# Fitting a nanobody to a DUF3137 protein

A surface that mixes exposed aromatic rings with lysines and arginines poses a double problem: a binder must cover the nonpolar patches without stranding the charges beside them. The site studied here, on a DUF3137 domain-containing protein from unclassified Sphingobacteriales, was such a surface. All structures and binding outcomes were predictions, with no affinity measurements behind them.

Target sequence: MELLRQLFGPSKKEIWRLLSERIGGEFIDGGWFGKDQVVVCHKEWTIILDTYVVHTNNAHIRYTRMRAPYINKDGFRFTIFRRNFFSDIATFFGMEDIETGTDEEFDYDFVIKGNDDYKLWKFFSNERIRTIIKQLEQVKITVHKATSDAIISPYPKNVDELEFKVRGVIKDIEQLQLLFDLFAEMLDHLCHIGAAYEDDPALKNYYS

Starting nanobody: EVQLVESGGGLVQAGGSLRLSCVASGITIESLSLAWYRQPPGNERDWVATILGDVADYADSVKGRFTVSRDNAKNTLYLQMNSLEPEDTATYYCWDFDIGIWGQGTLVTVSS

The predicted pose of the binder on its target:
């Protein structure tokens, strides 16, 4: 382990454990057969960082994922990603997206799609959100029903999740801190624009 | 193992309709970023439609005629193709942006 650390740097577990200590979160050790998690509570929301593996014909592909379930008030959903995130970039240049109109760098580098153009404009007019997104090396964030990897949802119909998902394992602690900050800011801003409730989406009395 | 399998292709007269299916296995389709592409005979694959979350987008050549949708209970992506034209003749592929895997394709032939 010491020689491997000297040759390759600290492990994901070491970095993620340090991250949890630094940001006041909880590190959950997955052991040999489970997955490690970093869990942060922000107000009534739980923000969860983990990895997962997808198996294809001849490969297994590891992803870094962050998820935060929340009660969606009005059905507002969106996706944002870097313009060059997908390998078939030429196809995406023909797709329409929402521009801020006041931040040319952001409008050039990112694609924003959603089901409510006015709410998209309001949401991404938040300078703090745009500033953090610009600092992330990889970004793809989507809002969808809180059942992304499950066959049957454990949440009621109006609970969605904010999900970040990128290929690879993120070991840059500053990037991970930015990502947790982004999720907290996005959740707060969803409430501010009237798109989310600040209630715990897992409350038994609300959802049982 | 994650797989995408297309079906529903066939021979259809101009002006007709077909519904293509793409069934996912090994992963839940609800969170995937999925697209339909088509490859006309002797040509490159062209983008047809994309669904990101609940938001769909379409190539100009198919807007108003094609509709993409998904049925999460059946783990299936659909392409409803209406008002078909001979230029729509192609092998249609389902593609997942998140993983980068293709289906095997299903052939659509539109006769004049």
């Amino acid at each position: 382990m010491e020689l491997l650390r000297q040759l390759f740097g600290p492990s994901k577990k070491e970095i993620w454990r340090l991250l949890s200590e630094r940001i006041g979160g909880e590190f959950i050790d997955g052991g040999w057969f489970g997955k490690d998690q970093v869990v942060v509570c922000h107000k009534e929301w739980t923000i969860i960082l983990d990895t997962y593996v997808v198996h294809t014909n001849n490969a297994h592909i590891r992803y870094t994922r962050m998820r935060a379930p929340y009660i969606n008030k009005d059905g507002f959903r969106f996706t944002i990603f870097r313009r060059n995130f997908f390998s078939d970039i030429a196809t995406f240049f023909g797709m329409e997206d929402i521009e801020t109109g006041t931040d040319e760098e952001f409008d050039y580098d990112f694609v924003i799609k959603g089901n409510d153009d006015y709410k998209l404009w309001k949401f991404f007019s938040n300078e703090r959100i745009r500033t953090i997104i610009k600092q992330l090396e990889q970004v793809k964030i989507t809002v969808h029903k809180a059942t992304s990897d499950a066959i049957i949802s454990p949440y009621p119909k109006n609970v969605d999740e904010l999900e970040f998902k990128v290929r690879g394992v993120i070991k840059d602690i500053e990037q991970l801190q930015l990502l947790f900050d982004l999720f907290a800011e996005m959740l707060d801003h969803l409430c501010h624009i009237g798109a989310a409730y600040e209630d715990d989406p897992a409350l038994k009395n609300y959802y049982s | 193992e994650v797989q995408l399998v297309e079906s529903g292709g066939g021979l259809v007269q101009a002006g007709g309709s077909l519904r293509l299916s793409c069934v996912a296995s090994g992963i839940t389709i609800e969170s995937l970023s999925l697209a339909w592409y088509r490859q006309p005979p002797g040509n490159e694959r062209d983008w047809v439609a994309t669904i990101l979350g609940d938001v769909a987008d379409y190539a100009d050549s198919v807007k108003g005629r094609f509709t993409v949708s998904r049925d999460n209970a059946k783990n299936t992506l659909y392409l409803q193709m209406n008002s078909l034209e001979p230029e729509d003749t192609a092998t249609y592929y389902c593609w997942d942006f998140d993983i980068g895997i293709w289906g095997q394709g299903t052939l659509v032939t539109v006769s004049s």

Residues were numbered sequentially along each chain, without an antibody numbering scheme. Every mutation was made in the binder, on the working design, meaning the best one so far.

## Step 1: E30W

Predicted affinity after E30W stood above that of the starting design. In CDR1, the glutamate had only grazed target K145 and T147, whereas the tryptophan lay against target H144 and T147. The broad indole probably covered this edge of the site better. Binder D98 also gained a salt bridge to target K165. W30 entered the working design.

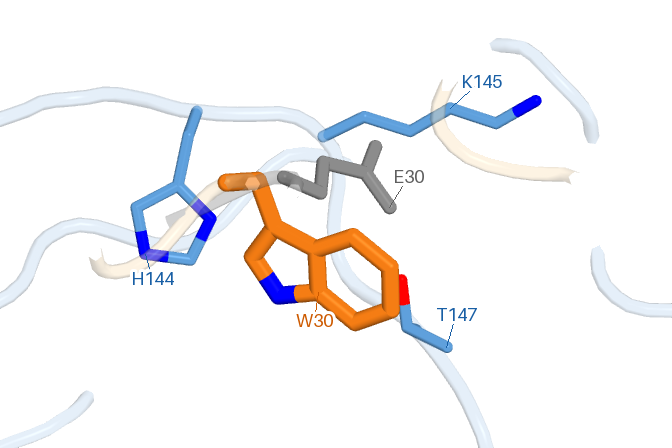
E30W beside target H144, K145 and T147, with the old side chain gray, the new one orange and target residues blue. Dashes in these pictures mark polar contacts in a single prediction; only those that persist from model to model count as bonds in the text.

## Step 2: D54G, D98E, I99K

Modeling suggested that, with D54G, D98E and I99K, the binder lost much of its affinity. No reliable pose emerged. Binder D54 in CDR2 had paired with target R77, while in CDR3, D98 had paired with target K140 and K165 and I99 had rested on target V54. Removing one charge, extending another or adding a cation near a basic patch could each have hurt. All were discarded.

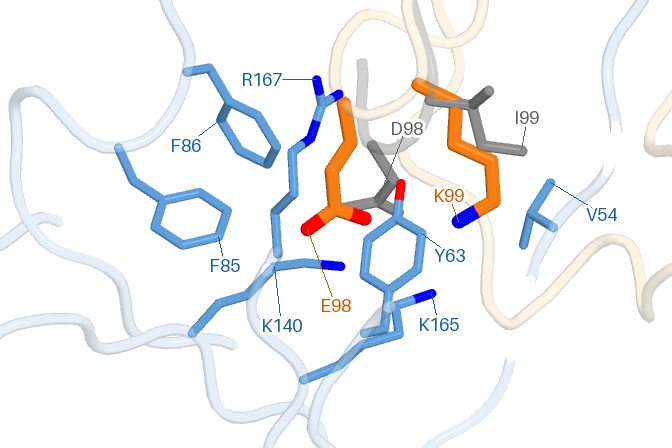
D98E and I99K laid onto the earlier pose, near target V54, Y63, K140, K165 and R167.

## Step 3: I99V

If I99V were made, binding would probably be about unchanged. Valine preserved both the packing on target V54 and the backbone hydrogen bond to target R167, so isoleucine's extra carbon appeared dispensable. The working design kept I99.

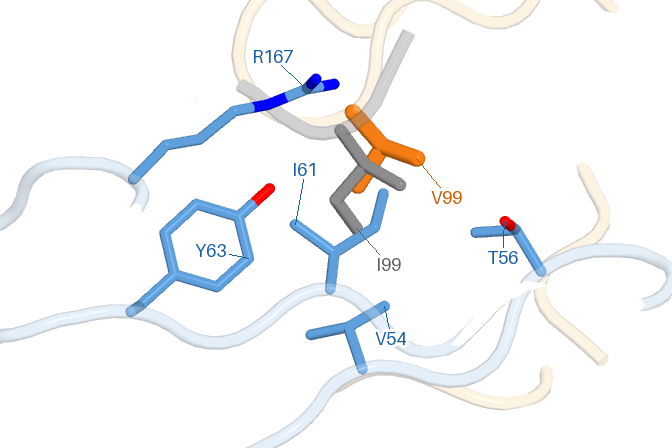
I99V near target V54, T56, I61, Y63 and R167.

## Step 4: S33T, L52R

Computed affinity after S33T and L52R fell far below that of the working design, with no dependable pose. Binder S33 in CDR1 had touched target F86 and hydrogen-bonded to K140, and binder L52 in CDR2 had leaned on target F81. Arginine may have been unwelcome between aromatic rings and a lysine, though threonine's added methyl could also have interfered. Neither was kept.

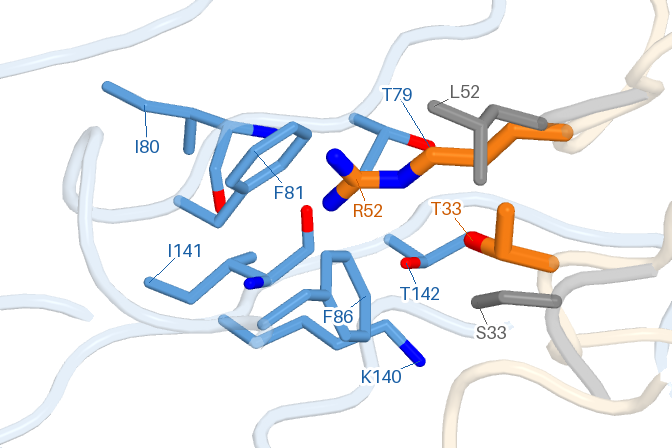
L52R and S33T laid onto the earlier pose, near target T79, F81, F86 and K140.

## Step 5: D57E, F97Y, D98N

Upon D57E, F97Y and D98N, the modeled binder lost affinity heavily and could not be placed with confidence. Binder D57 in CDR2 had formed a salt bridge with target K113, and binder F97 in CDR3 had sat against target F86 and F92. Neutralizing binder D98 beside two target lysines was one plausible cause, inseparable from the longer acid and the added hydroxyl. The set was dropped.

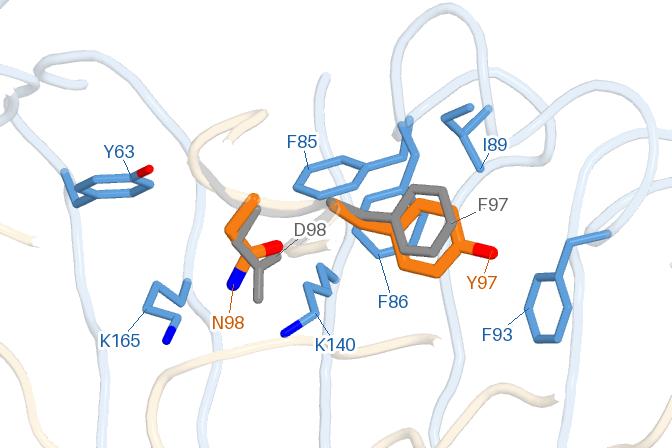
D98N and F97Y near target Y63, F85, F86, K140 and K165.

## Step 6: D54L, F97S, I101M

With D54L, F97S and I101M, binding would probably be severely compromised. The pose was uncertain. Leucine could not replace the salt bridge to target R77, and serine offered little to target F86 and F92. Binder I101 in CDR3 had merely brushed target T56, making it a less obvious suspect. The working design stayed as it was.

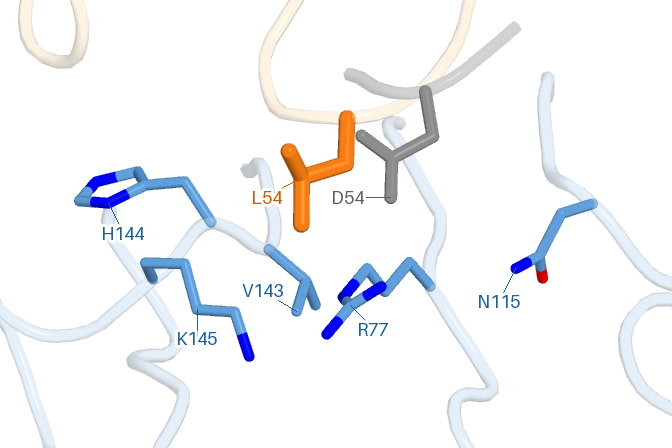
D54L near target R77, V143, H144 and K145.

## Step 7: S33D, F97P

Predicted affinity after S33D and F97P rose above that of the working design. Binder D33 turned the hydrogen bond with target K140 into a salt bridge, while binder D98 gave up its own bridge to that lysine and its backbone bond to target Y63. Proline retained contact with target F86 and F92 and added T91. Closer charge pairing or a stiffer CDR3 may have helped, and both mutations were carried forward.

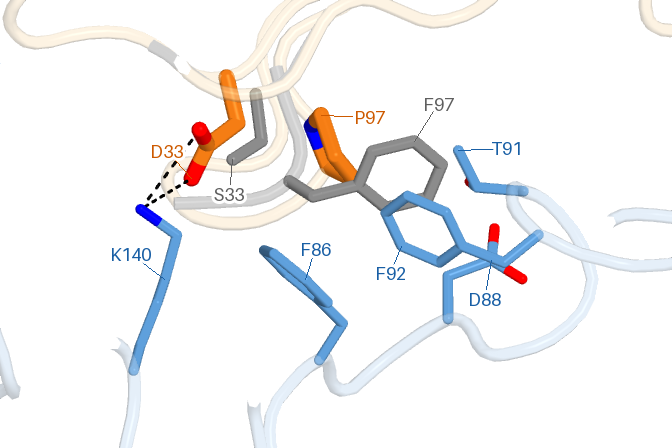
F97P and S33D near target F86, T91, F92 and K140.

## Step 8: D54Q, D57E, I99L

Modeling suggested that D54Q, D57E and I99L together cost the binder affinity. Glutamine still hydrogen-bonded to target R77 but lost aspartate's salt bridge and its bond to the target K145 backbone. Binder E57 touched target K113 without the former salt bridge, and binder L99 exchanged target I61 for Y63. Weaker charge pairing in CDR2 was a likely explanation. None was retained.

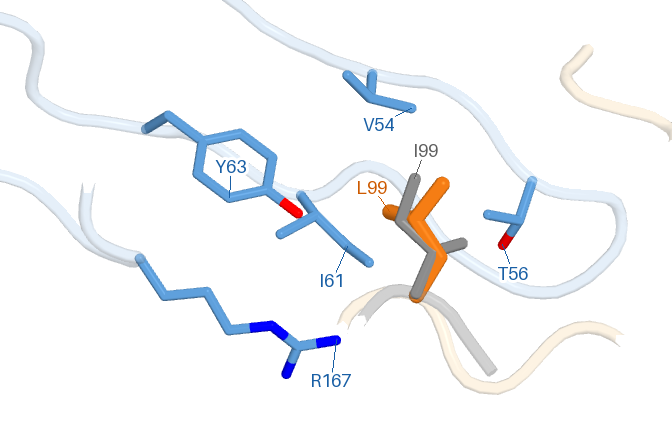
I99L near target V54, I61 and Y63.

## Step 9: D33E, P97K

If D33E and P97K were made, binding would probably be badly weakened. No trustworthy pose was found. The longer acid may have fitted poorly against target K140, or lysine may have brought an unpaired charge to target F86, T91 and F92, where proline had nestled. Both were rejected.

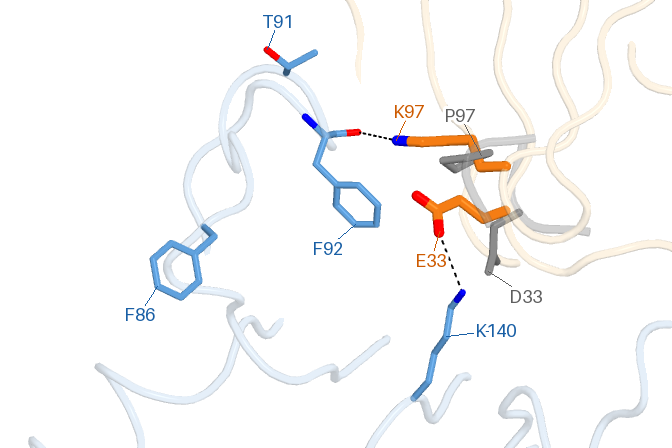
P97K and D33E near target F86, T91, F92 and K140.

## Step 10: L52I, W95M, G100N

Computed affinity after L52I, W95M and G100N exceeded that of the working design. Binder L52 had contacted target T79 and F81, whereas isoleucine spanned F81 and F86, perhaps fitting the aromatic patch better. In CDR3, binder W95 had scarcely reached the target, and neither M95 nor N100 made lasting contact. Binder I99 lost touch with target V54. The contacts did not settle which mutation helped, and all three joined the working design.

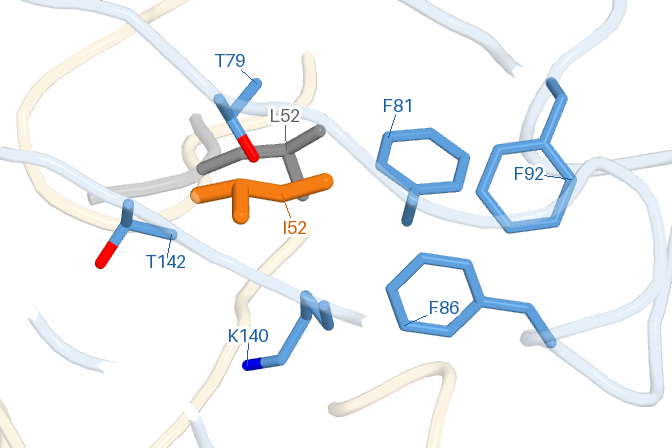
L52I near target T79, F81 and F86.

## Step 11: I52A, G53S, I99L

Upon I52A, G53S and I99L, the binder was predicted to lose a great deal of affinity, and its pose was unresolved. Alanine was probably too small to span target F81 and F86. Serine added a side chain where the CDR2 glycine had skimmed target T142 and H144, and leucine reshaped the residue resting on target I61. None was adopted.

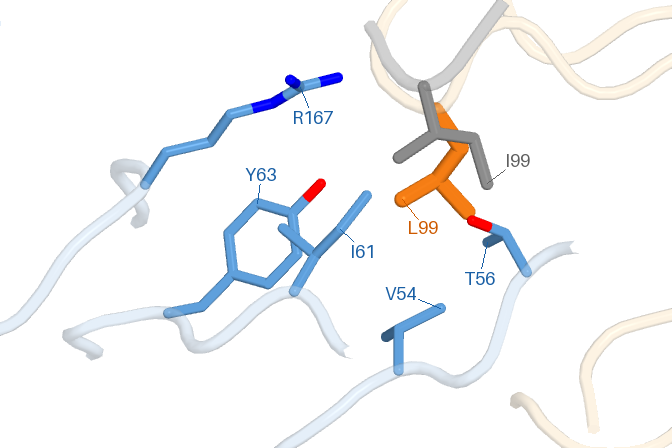
I99L near target V54, T56, I61 and Y63.

## Step 12: D54E, P97L, D98N

With D54E, P97L and D98N, binding would probably be greatly impaired. Binder E54 made a salt bridge to target R77, which D54 by then lacked, but lost the bond to the target K145 backbone. Binder L97 kept target F86 but lost T91. Binder D98 had hydrogen-bonded to target Y63 and held R167 by both a salt bridge and a backbone bond, whereas asparagine only rested against Y63. The new salt bridge apparently could not offset these losses, and the set was discarded.

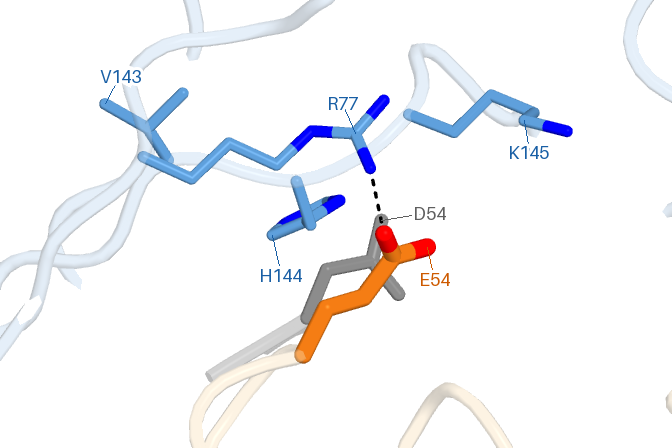
D54E near target R77, H144 and K145.

## Step 13: D54L

Predicted affinity after D54L alone stood far below that of the working design. Leucine lay against target R77, H144 and K145 and gained a backbone hydrogen bond with V143, but lost aspartate's bond to the K145 backbone. This polar, basic corner seemed to prefer a short acid, consistent with the losses in variants carrying glycine, glutamine or glutamate here. D54 stayed.

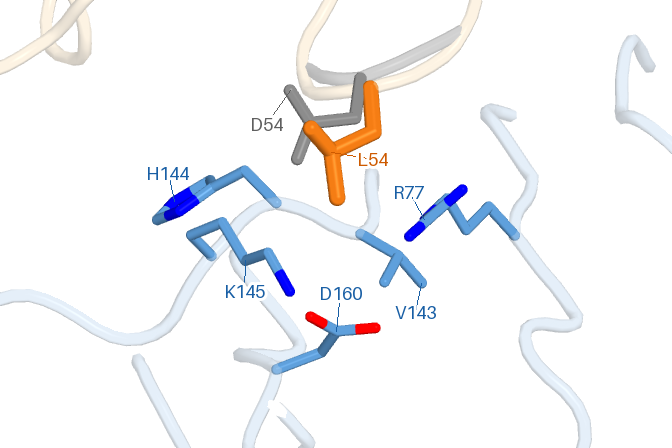
D54L near target R77, V143, H144 and K145.

## Step 14: T50S, D57N, D98Y

Modeling suggested that the binder lost affinity upon T50S, D57N and D98Y. Binder position 50 in CDR2 remained marginal. Binder N57 touched target M95 and K113 but no longer formed the salt bridge. Binder Y98 spread over target Y63, F85, F86, V166 and R167 and bonded to the R167 backbone, without the ionic pairing. The wider packing apparently did not repay the missing charges, so the working design was unchanged.

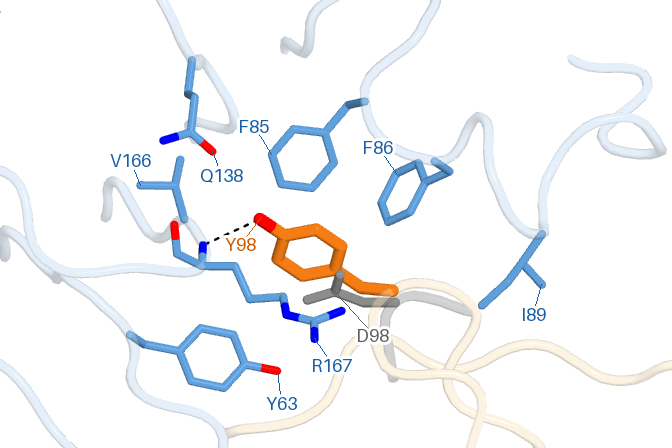
D98Y near target Y63, F85, F86, V166 and R167.

## Step 15: D98W

If D98W alone were made, binding would probably be sharply reduced. Tryptophan reached target Y63, F85, F86, K140, K165 and V166 and kept the backbone bond to R167. It lost the R167 salt bridge and the Y63 hydrogen bond, and binder D33 came off target F86. Aspartate's short, charged side chain seemed worth more here than added surface, and it was kept.

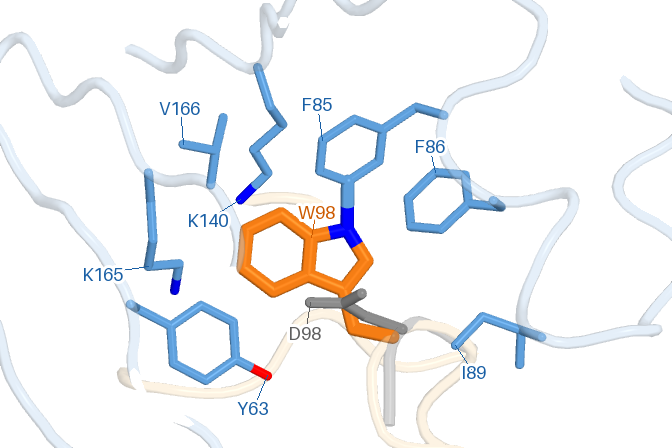
D98W near target Y63, F85, F86, K140 and K165.

## The final design and what the target favored

The best design came from step 10 and carried E30W, S33D, L52I, W95M, F97P and G100N. Its predicted binding was far better than that of the start, with moderate confidence in the modeled interface.

Final nanobody: EVQLVESGGGLVQAGGSLRLSCVASGITIWSLDLAWYRQPPGNERDWVATIIGDVADYADSVKGRFTVSRDNAKNTLYLQMNSLEPEDTATYYCMDPDINIWGQGTLVTVSS

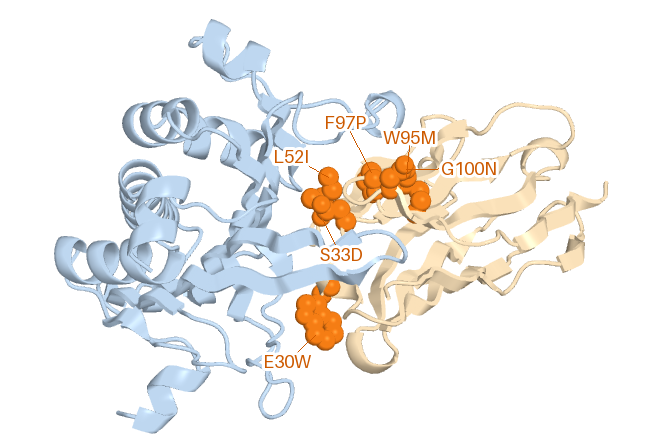
The final complex, with the target pale blue, the binder pale orange and side chains differing from the start as orange spheres.

The predictions favored short acids facing the target's basic residues: binder D33 at K140, D54 between R77 and the K145 backbone, D57 at K113, and D98 at R167 and Y63. The evidence was firmest for D54 and D98, where single replacements caused large predicted losses.

Between these charges, the models favored compact nonpolar residues, with binder I52 on target F81 and F86, P97 on F86 and T91, and isoleucine at binder position 99, where valine was also tolerated. A large ring helped at binder position 30, beside target T147. The binder's framework added support, with E1 and V2 along target V54 to N57, Y37 on T91, and W47 on G94 and M95.

The predictions argued against trading the aspartates for hydrophobic bulk, even when packing increased. More tentatively, because these mutations came only in combinations, they disfavored lengthening or neutralizing the acids, shrinking binder position 52, and placing positive charges at binder positions 52, 97 or 99.